The binder covers a patch of a bacterial DUF2288 domain-containing protein where helices meet strands, and where a tryptophan, a phenylalanine and several aliphatic side chains lie among polar and acidic neighbors.

Target sequence: MPEDREALLRKEYHSQTARINWHDLQTYYAHGNAISVGSDLNLVEVAVQLGLDNTDQFQQWIADGQIASVHDDQALVWYEVNQELWAVVAPPWLLVQQRT

Starting minibinder, 63 residues: SFNALIKEALKNSGLLMSEKVMFILVMADLAKKYPEEFAAMSDDELRAVMKEQIRLIKEARNQ

In silico complex, binder last:
């Protein structure tokens, strides 16, 4: 049962992952619901752990600096260049990742 | 430690998962913004700040 839910979440978030320009994501940022995911993490796996209520894993990722809120200075840079980001919506959160 | 107090504050907080993530993010942001102030706080002072943030998050739930 738990492994069935994890596999379903992974499949759903993998299919939802898309490249989206910052202009189309600003509403999540304005409501404080935009999370920046570091390039060393798998974006889909982060979304899965939200769905599994894995608070301990999130606390560790945030403490390690691998996950953070999107702050005003970063949002301004992304706004100026209309940055293209990989994005997954795990309501109410928008997870974004800048890849090279 | 700061992270241990975060876990303590969340244990019986009554927060939804999305609210727990919000709390952790807010506390991390405050600690980065005010590092000398947070380093000077006692554990009891930190608990009070965390309790107030939890209260504010719950109030925002109801608008």
């Amino acid at each position: 049962m738990p492994e069935d839910r994890e596999a379903l979440l992974r499949k759903e978030y993998h299919s939802q992952t898309a490249r989206i320009n910052w202009h189309d994501l600003q509403t999540y940022y304005a409501h404080g619901n935009a999370i920046s995911v570091g390039s060393d993490l798998n974006l889909v796996e982060v979304a899965v752990q939200l769905g599994l209520d894995n608070t301990d894993q999130f606390q560790q990722w945030i403490a390690d600096g691998q996950i953070a809120s999107v702050h005003d200075d970063q949002a301004l840079v992304w706004y100026e260049v209309n940055q293209e980001l990989w994005a997954v919506v795990a309501p109410p959160w928008l997870l974004v990742q800048q890849r090279t | 430690s700061f992270n241990a107090l975060i876990k303590e504050a969340l244990k019986n907080s009554g927060l939804l998962m999305s609210e727990k993530v919000m709390f952790i993010l807010v506390m991390a942001d405050l600690a980065k913004k005010y590092p000398e102030e947070f380093a000077a706080m006692s554990d009891d002072e930190l608990r009070a700040v965390m309790k107030e943030q939890i209260r504010l998050i719950k109030e925002a739930r109801n608008q």

The binder's second helix makes most of the contacts, while its first touches the target near Gln59. Every structure and effect on binding described here is computed, not measured. Each variant is built on the running best and compared with it.

Is this binder improved by M22R? It appears so, with a large predicted gain. Met22, on the binder's second helix, rests against target Trp93. Arginine keeps that contact and adds hydrogen bonds to target Asn33 and the backbone of Gly32. Its long stem probably covers the ring while its polar tip reaches the loop. The swap is carried forward.

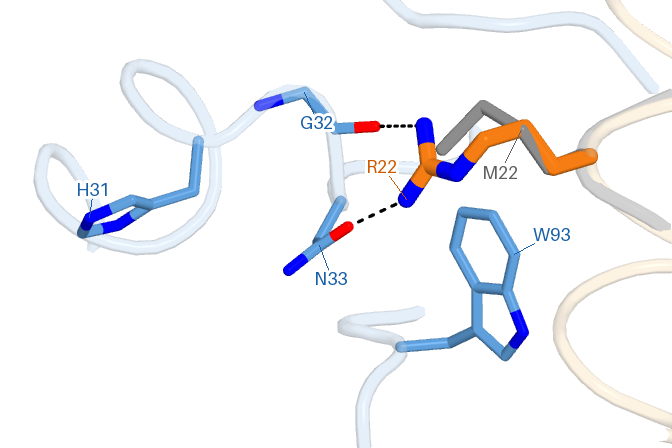
M22R near target Gly32, Asn33 and Trp93, with the old side chain gray, the new one orange and target residues blue. Only one of the repeated predictions is pictured each time, with dashes for its possible hydrogen bonds; only those that persist from model to model count as bonds in the text.

Should M17S/S18P go into the affinity-maturation round? No; predicted binding falls sharply. In the running best, Met17 lies against target Leu50, Asp53 and Thr55, and Ser18 against target Pro92. The variant cannot be placed reliably, so its contacts are unknown. Serine offers less nonpolar surface and proline could disturb the second helix, where both swaps sit, but either explanation is conjecture.

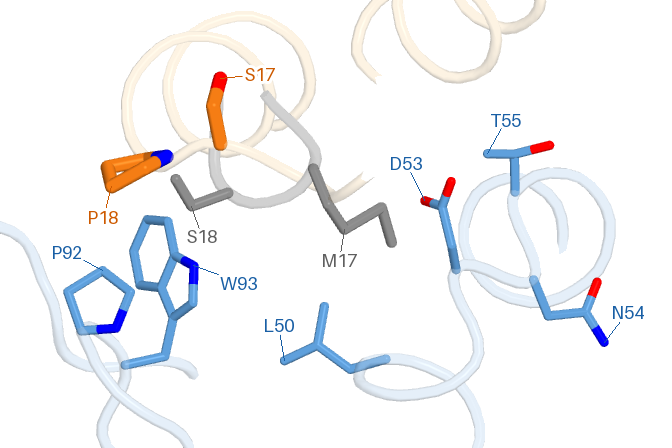
M17S/S18P near target Leu50, Asp53, Thr55 and Pro92.

Is binding to the target worse or better with S18E/L25V? Worse, as modelled. Binder position 18 touches target Pro92 either way. Leu25, further along the same helix, reaches target Ile35, Ile62, Ala68 and Trp93, whereas valine meets only Phe58, and nearby contacts shift. Valine may be too short for this hydrophobic patch, though its effect is not separated from the glutamate's.

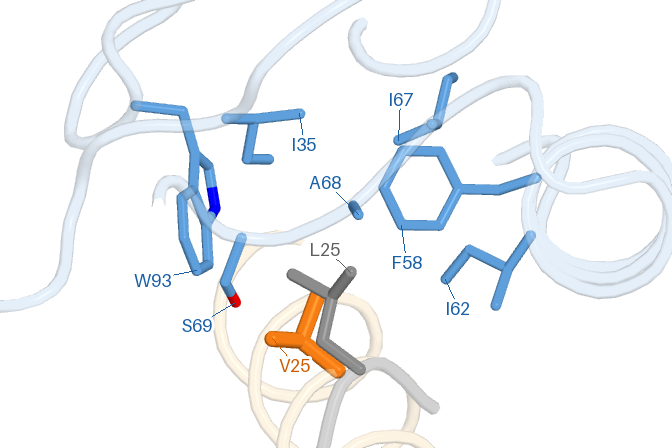
L25V among target Ile35, Phe58, Ile62, Ala68 and Trp93.

Can you tell me whether I6L/V21L improves or worsens binding? It is predicted to improve it. Position 6, on the binder's first helix, stays against target Gln59. Val21, on the second, touches target Phe58 and Trp93, and leucine extends to Ile35 and Leu50 as well, suggesting a better-filled hollow. Binder Lys7 and Lys20 also gain salt bridges to target Asp56 and Asp53, respectively, while binder Met17 loses some packing. Neither swap can take sole credit, and both join the running best.

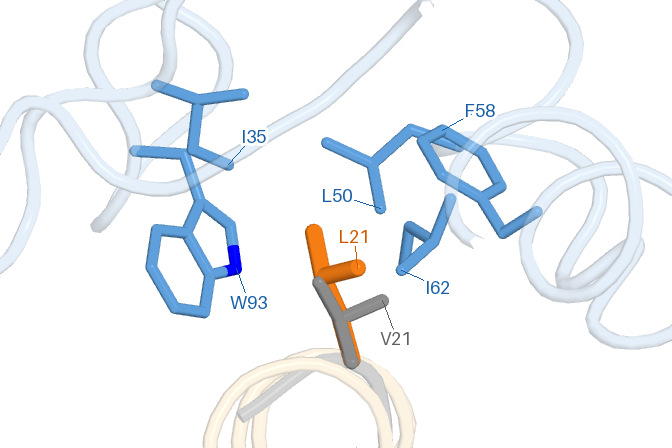
V21L among target Ile35, Leu50, Phe58 and Trp93.

Consider M17K/I24H. Does it raise, lower or preserve binding? It lowers predicted binding greatly. Binder Lys17 keeps methionine's contact with target Asp53 and hydrogen-bonds to the Gly51 backbone, but brings a positive charge near target Arg5. His24, also on the binder's second helix, trades isoleucine's contacts with target Thr55 and Ile62 for Phe58, retaining Gln59. Repulsion and poorer nonpolar packing could both contribute.

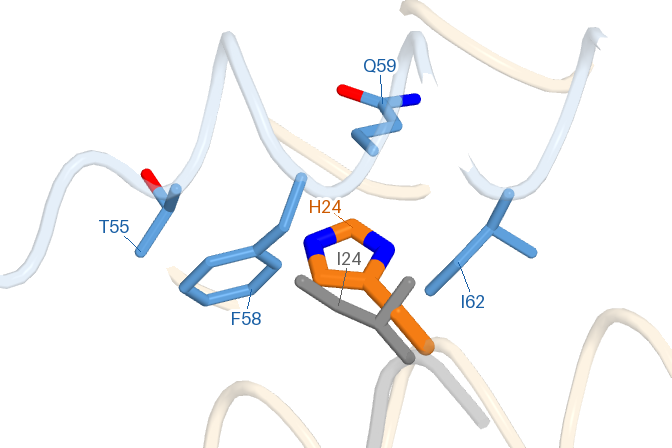
I24H beside target Thr55, Phe58, Gln59 and Ile62.

Is the binder improved by R22V/I24T? It appears not; modelled binding is far worse. Val22 still touches target Trp93 but cannot make arginine's hydrogen bonds to the loop. Thr24 keeps target Gln59 and Ile62 while losing Thr55. Both side chains shrink, and the cost may be shared between them.

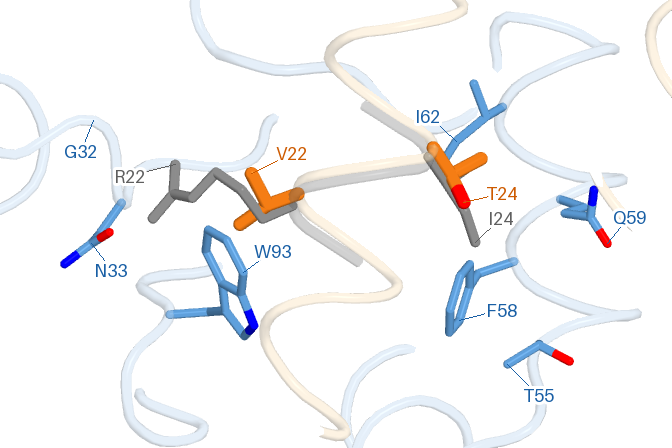
R22V/I24T with target Gly32, Asn33, Thr55, Gln59, Ile62 and Trp93.

Does N3L belong in the affinity-maturation round? No; it is expected to undermine binding. Asn3, near the start of the binder's first helix, has a backbone hydrogen bond with target Gln59, which leucine only grazes. A polar residue may hold this end of the helix in a more favorable position.

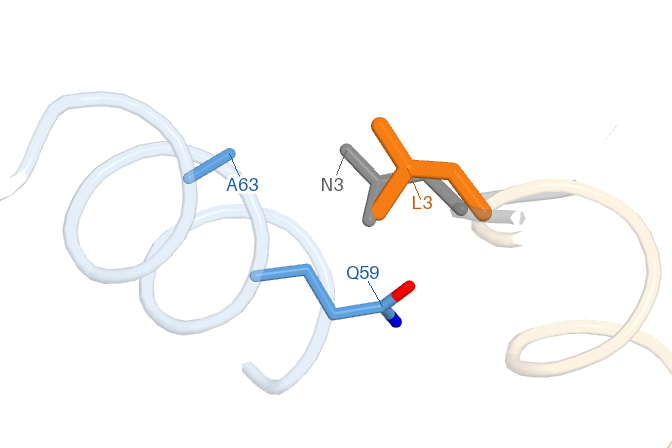
N3L beside target Gln59 and Ala63.

Is binding worse or better with N3Q/D29E? Better, by prediction. Gln3 keeps the backbone hydrogen bond with target Gln59 and adds another bond to that residue. On the binder's second helix, Asp29 hydrogen-bonds to target His71, whereas Glu29 bonds to target Ser69. Each swap lengthens a side chain without changing its functional group, perhaps easing its reach. Their contributions are not separated, and both are carried forward.

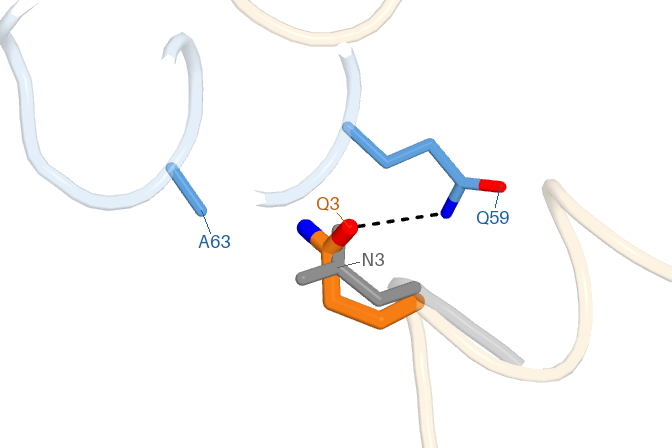
N3Q beside target Gln59 and Ala63.

Can you tell me whether R22L improves or worsens binding? It worsens computed binding. Leucine preserves the contact with target Trp93 but gives up the bonds to Gly32 and Asn33, and binder Glu29 loses its bond to target Ser69. This single swap suggests that covering the tryptophan is only part of arginine's value.

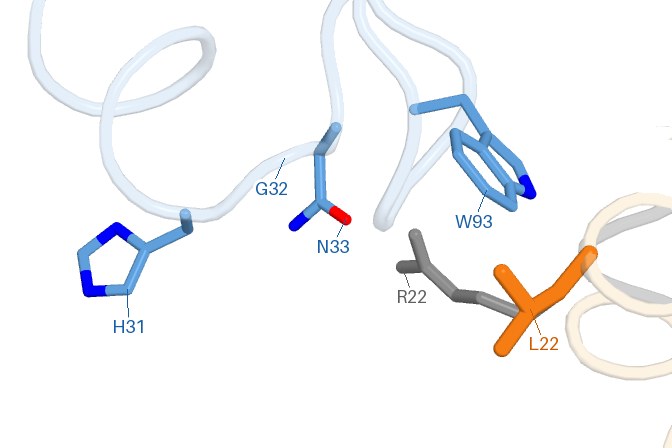
R22L near target Gly32, Asn33 and Trp93.

Consider L10Y/R22K. Does it raise, lower or preserve binding? It lowers it steeply in the prediction. Tyr10, on the binder's first helix, retains leucine's contact with target Thr55 and adds hydrogen bonds to Asp56 and Gln59. Binder Lys22, however, loses arginine's loop bonds and hardly reaches target Trp93. Positive charge alone seems a poor substitute for arginine's broad, hydrogen-bonding tip, although the tyrosine may carry its own cost.

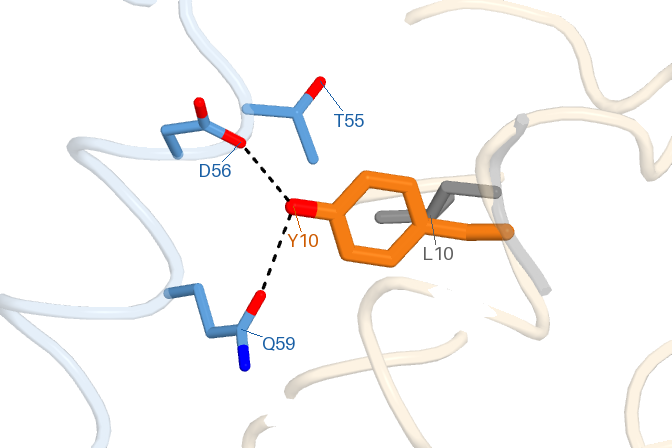
L10Y beside target Thr55, Asp56 and Gln59.

Is this binder improved by R22A/L25M? It appears not; predicted binding is much weaker. Ala22 touches target Trp93 but leaves the loop unbonded. Compared with leucine, Met25 keeps target Ile62, gains Ile35 and loses Ala68 and Trp93. Removing arginine is also costly in earlier variants, so methionine's own effect remains unclear.

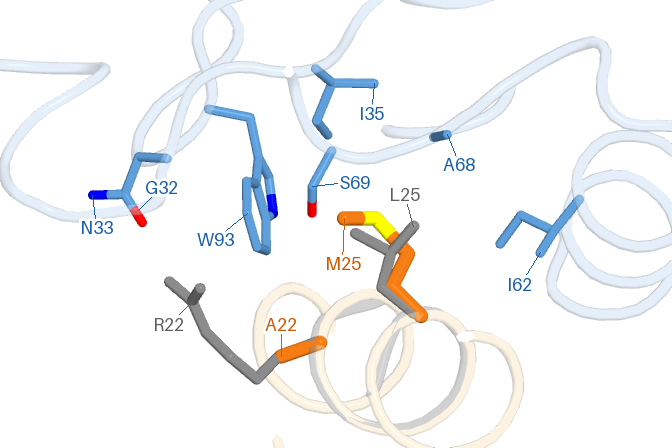
R22A/L25M with target Gly32, Asn33, Ile35, Ile62, Ala68 and Trp93.

Should L21W/L25Y go into affinity maturation? No; it is predicted to undermine binding severely. In the running best, Leu21 contacts target Leu50, Phe58 and Trp93, and Leu25 contacts target Ile62, Ala68 and Trp93. No trustworthy arrangement emerges for the variant. Two large aromatic side chains may overfill the space, but there are no reliable contacts to confirm it.

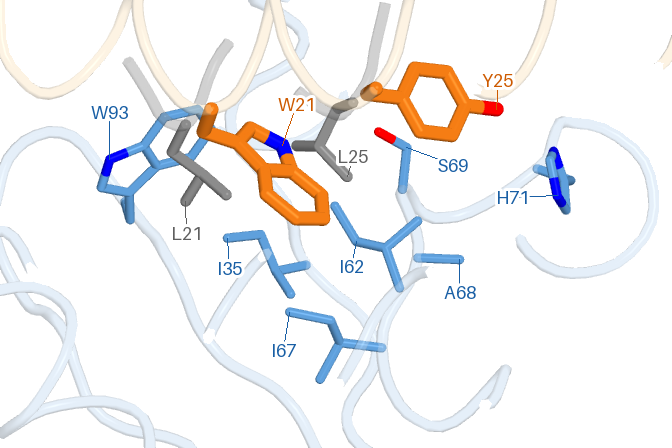
L21W/L25Y near target Ile35, Ile62, Ala68 and Trp93.

Is binding worse or better with K20H/E29L? Far worse, as computed. The swaps remove Lys20, with its salt bridge to target Asp53, and Glu29, with its hydrogen bond to target Ser69, from the binder's second helix. Histidine is shorter than lysine and usually neutral, and leucine's side chain cannot hydrogen-bond. Lost polar anchors are a plausible cause, though where this variant sits is uncertain.

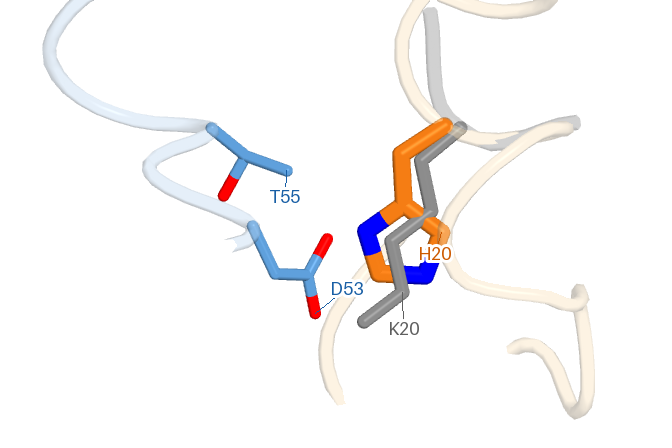
K20H near target Asp53 and Thr55, with the variant laid onto the earlier design's pose.

Can you tell me whether Q3N/K20R improves or worsens binding? It is expected to worsen it. Asn3 loses glutamine's hydrogen bonds and only brushes target Gln59 and Ala63. Binder Arg20, like lysine, pairs with target Asp53 and touches Thr55. The contacts point toward the shortened side chain at position 3, without ruling out a cost from arginine.

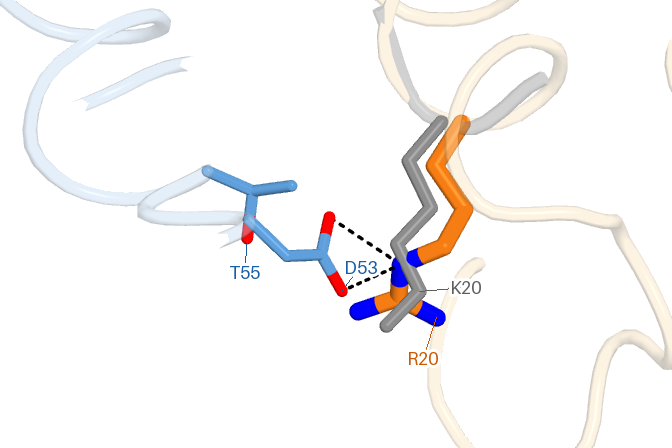
K20R beside target Asp53 and Thr55.

Consider I24K/L25S. Does it raise, lower or preserve binding? It lowers predicted binding drastically. In the running best, Ile24 lies against target Thr55, Gln59 and Ile62, and Leu25 against target Ile62, Ala68 and Trp93. The variant's placement is too doubtful for its contacts to be read. Putting a charge and a small polar group in place of two adjacent nonpolar side chains probably spoils the hydrophobic face of the binder's second helix.

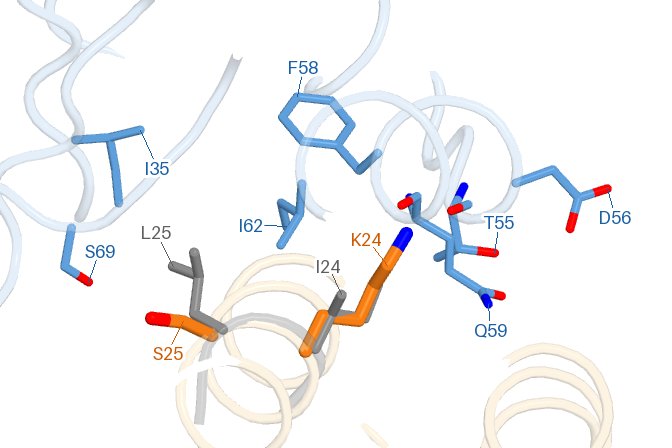
I24K/L25S near target Thr55, Phe58, Gln59 and Ile62, with the variant superimposed on the earlier design's pose.

Is this binder improved by K20E? It appears not; modelled binding worsens by a wide margin. Glutamate still lies against target Thr55, but puts a negative charge beside target Asp53, where lysine forms a salt bridge. With no other swap involved, turning attraction into repulsion is the likely cause.

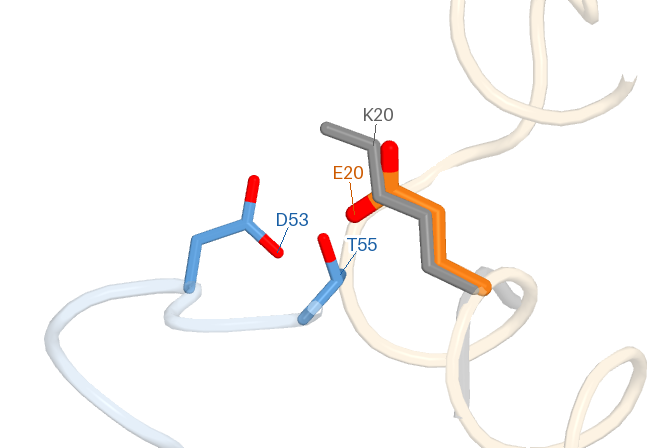
K20E beside target Asp53 and Thr55.

Which design comes out best overall? It is the one carrying N3Q/I6L/V21L/M22R/D29E. It is predicted to bind far better than the starting minibinder, and its interface is modelled with confidence.

Final sequence: SFQALLKEALKNSGLLMSEKLRFILVMAELAKKYPEEFAAMSDDELRAVMKEQIRLIKEARNQ

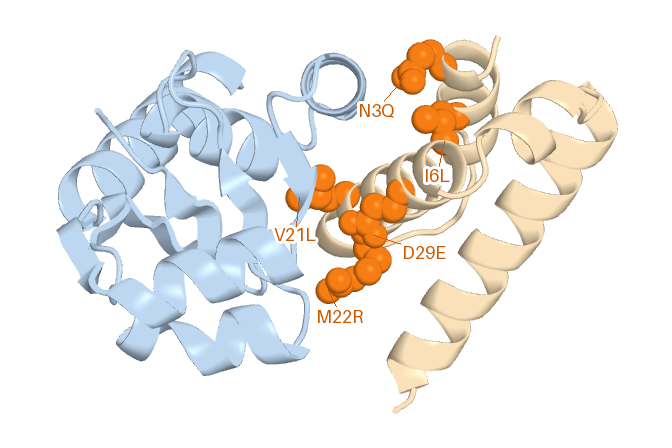
The whole final complex, with the target pale blue, the binder pale orange and the side chains that differ from the start shown as orange spheres.

What does this target want from a binder? The predictions favor a helix with medium-sized aliphatic side chains at its center: binder Leu21, Ile24 and Leu25, spread over target Leu50, Phe58, Ile62, Ala68 and Trp93, with binder Met17 alongside. The clearest single preference is for arginine at position 22, which both covers target Trp93 and hydrogen-bonds to the loop at Gly32 and Asn33. Around this core, they favor binder Lys20 and Lys7 facing target Asp53 and Asp56, and binder Gln3 and Glu29 reaching target Gln59 and Ser69, though none of these but Lys20 is tested alone.

The predictions argue against replacing binder Arg22, putting a negative charge at position 20 or putting leucine at position 3. They also disfavor small, polar or bulky aromatic side chains in the aliphatic core, serine or lysine at position 17 and proline at position 18, but that evidence comes from paired swaps and is less certain for any one position.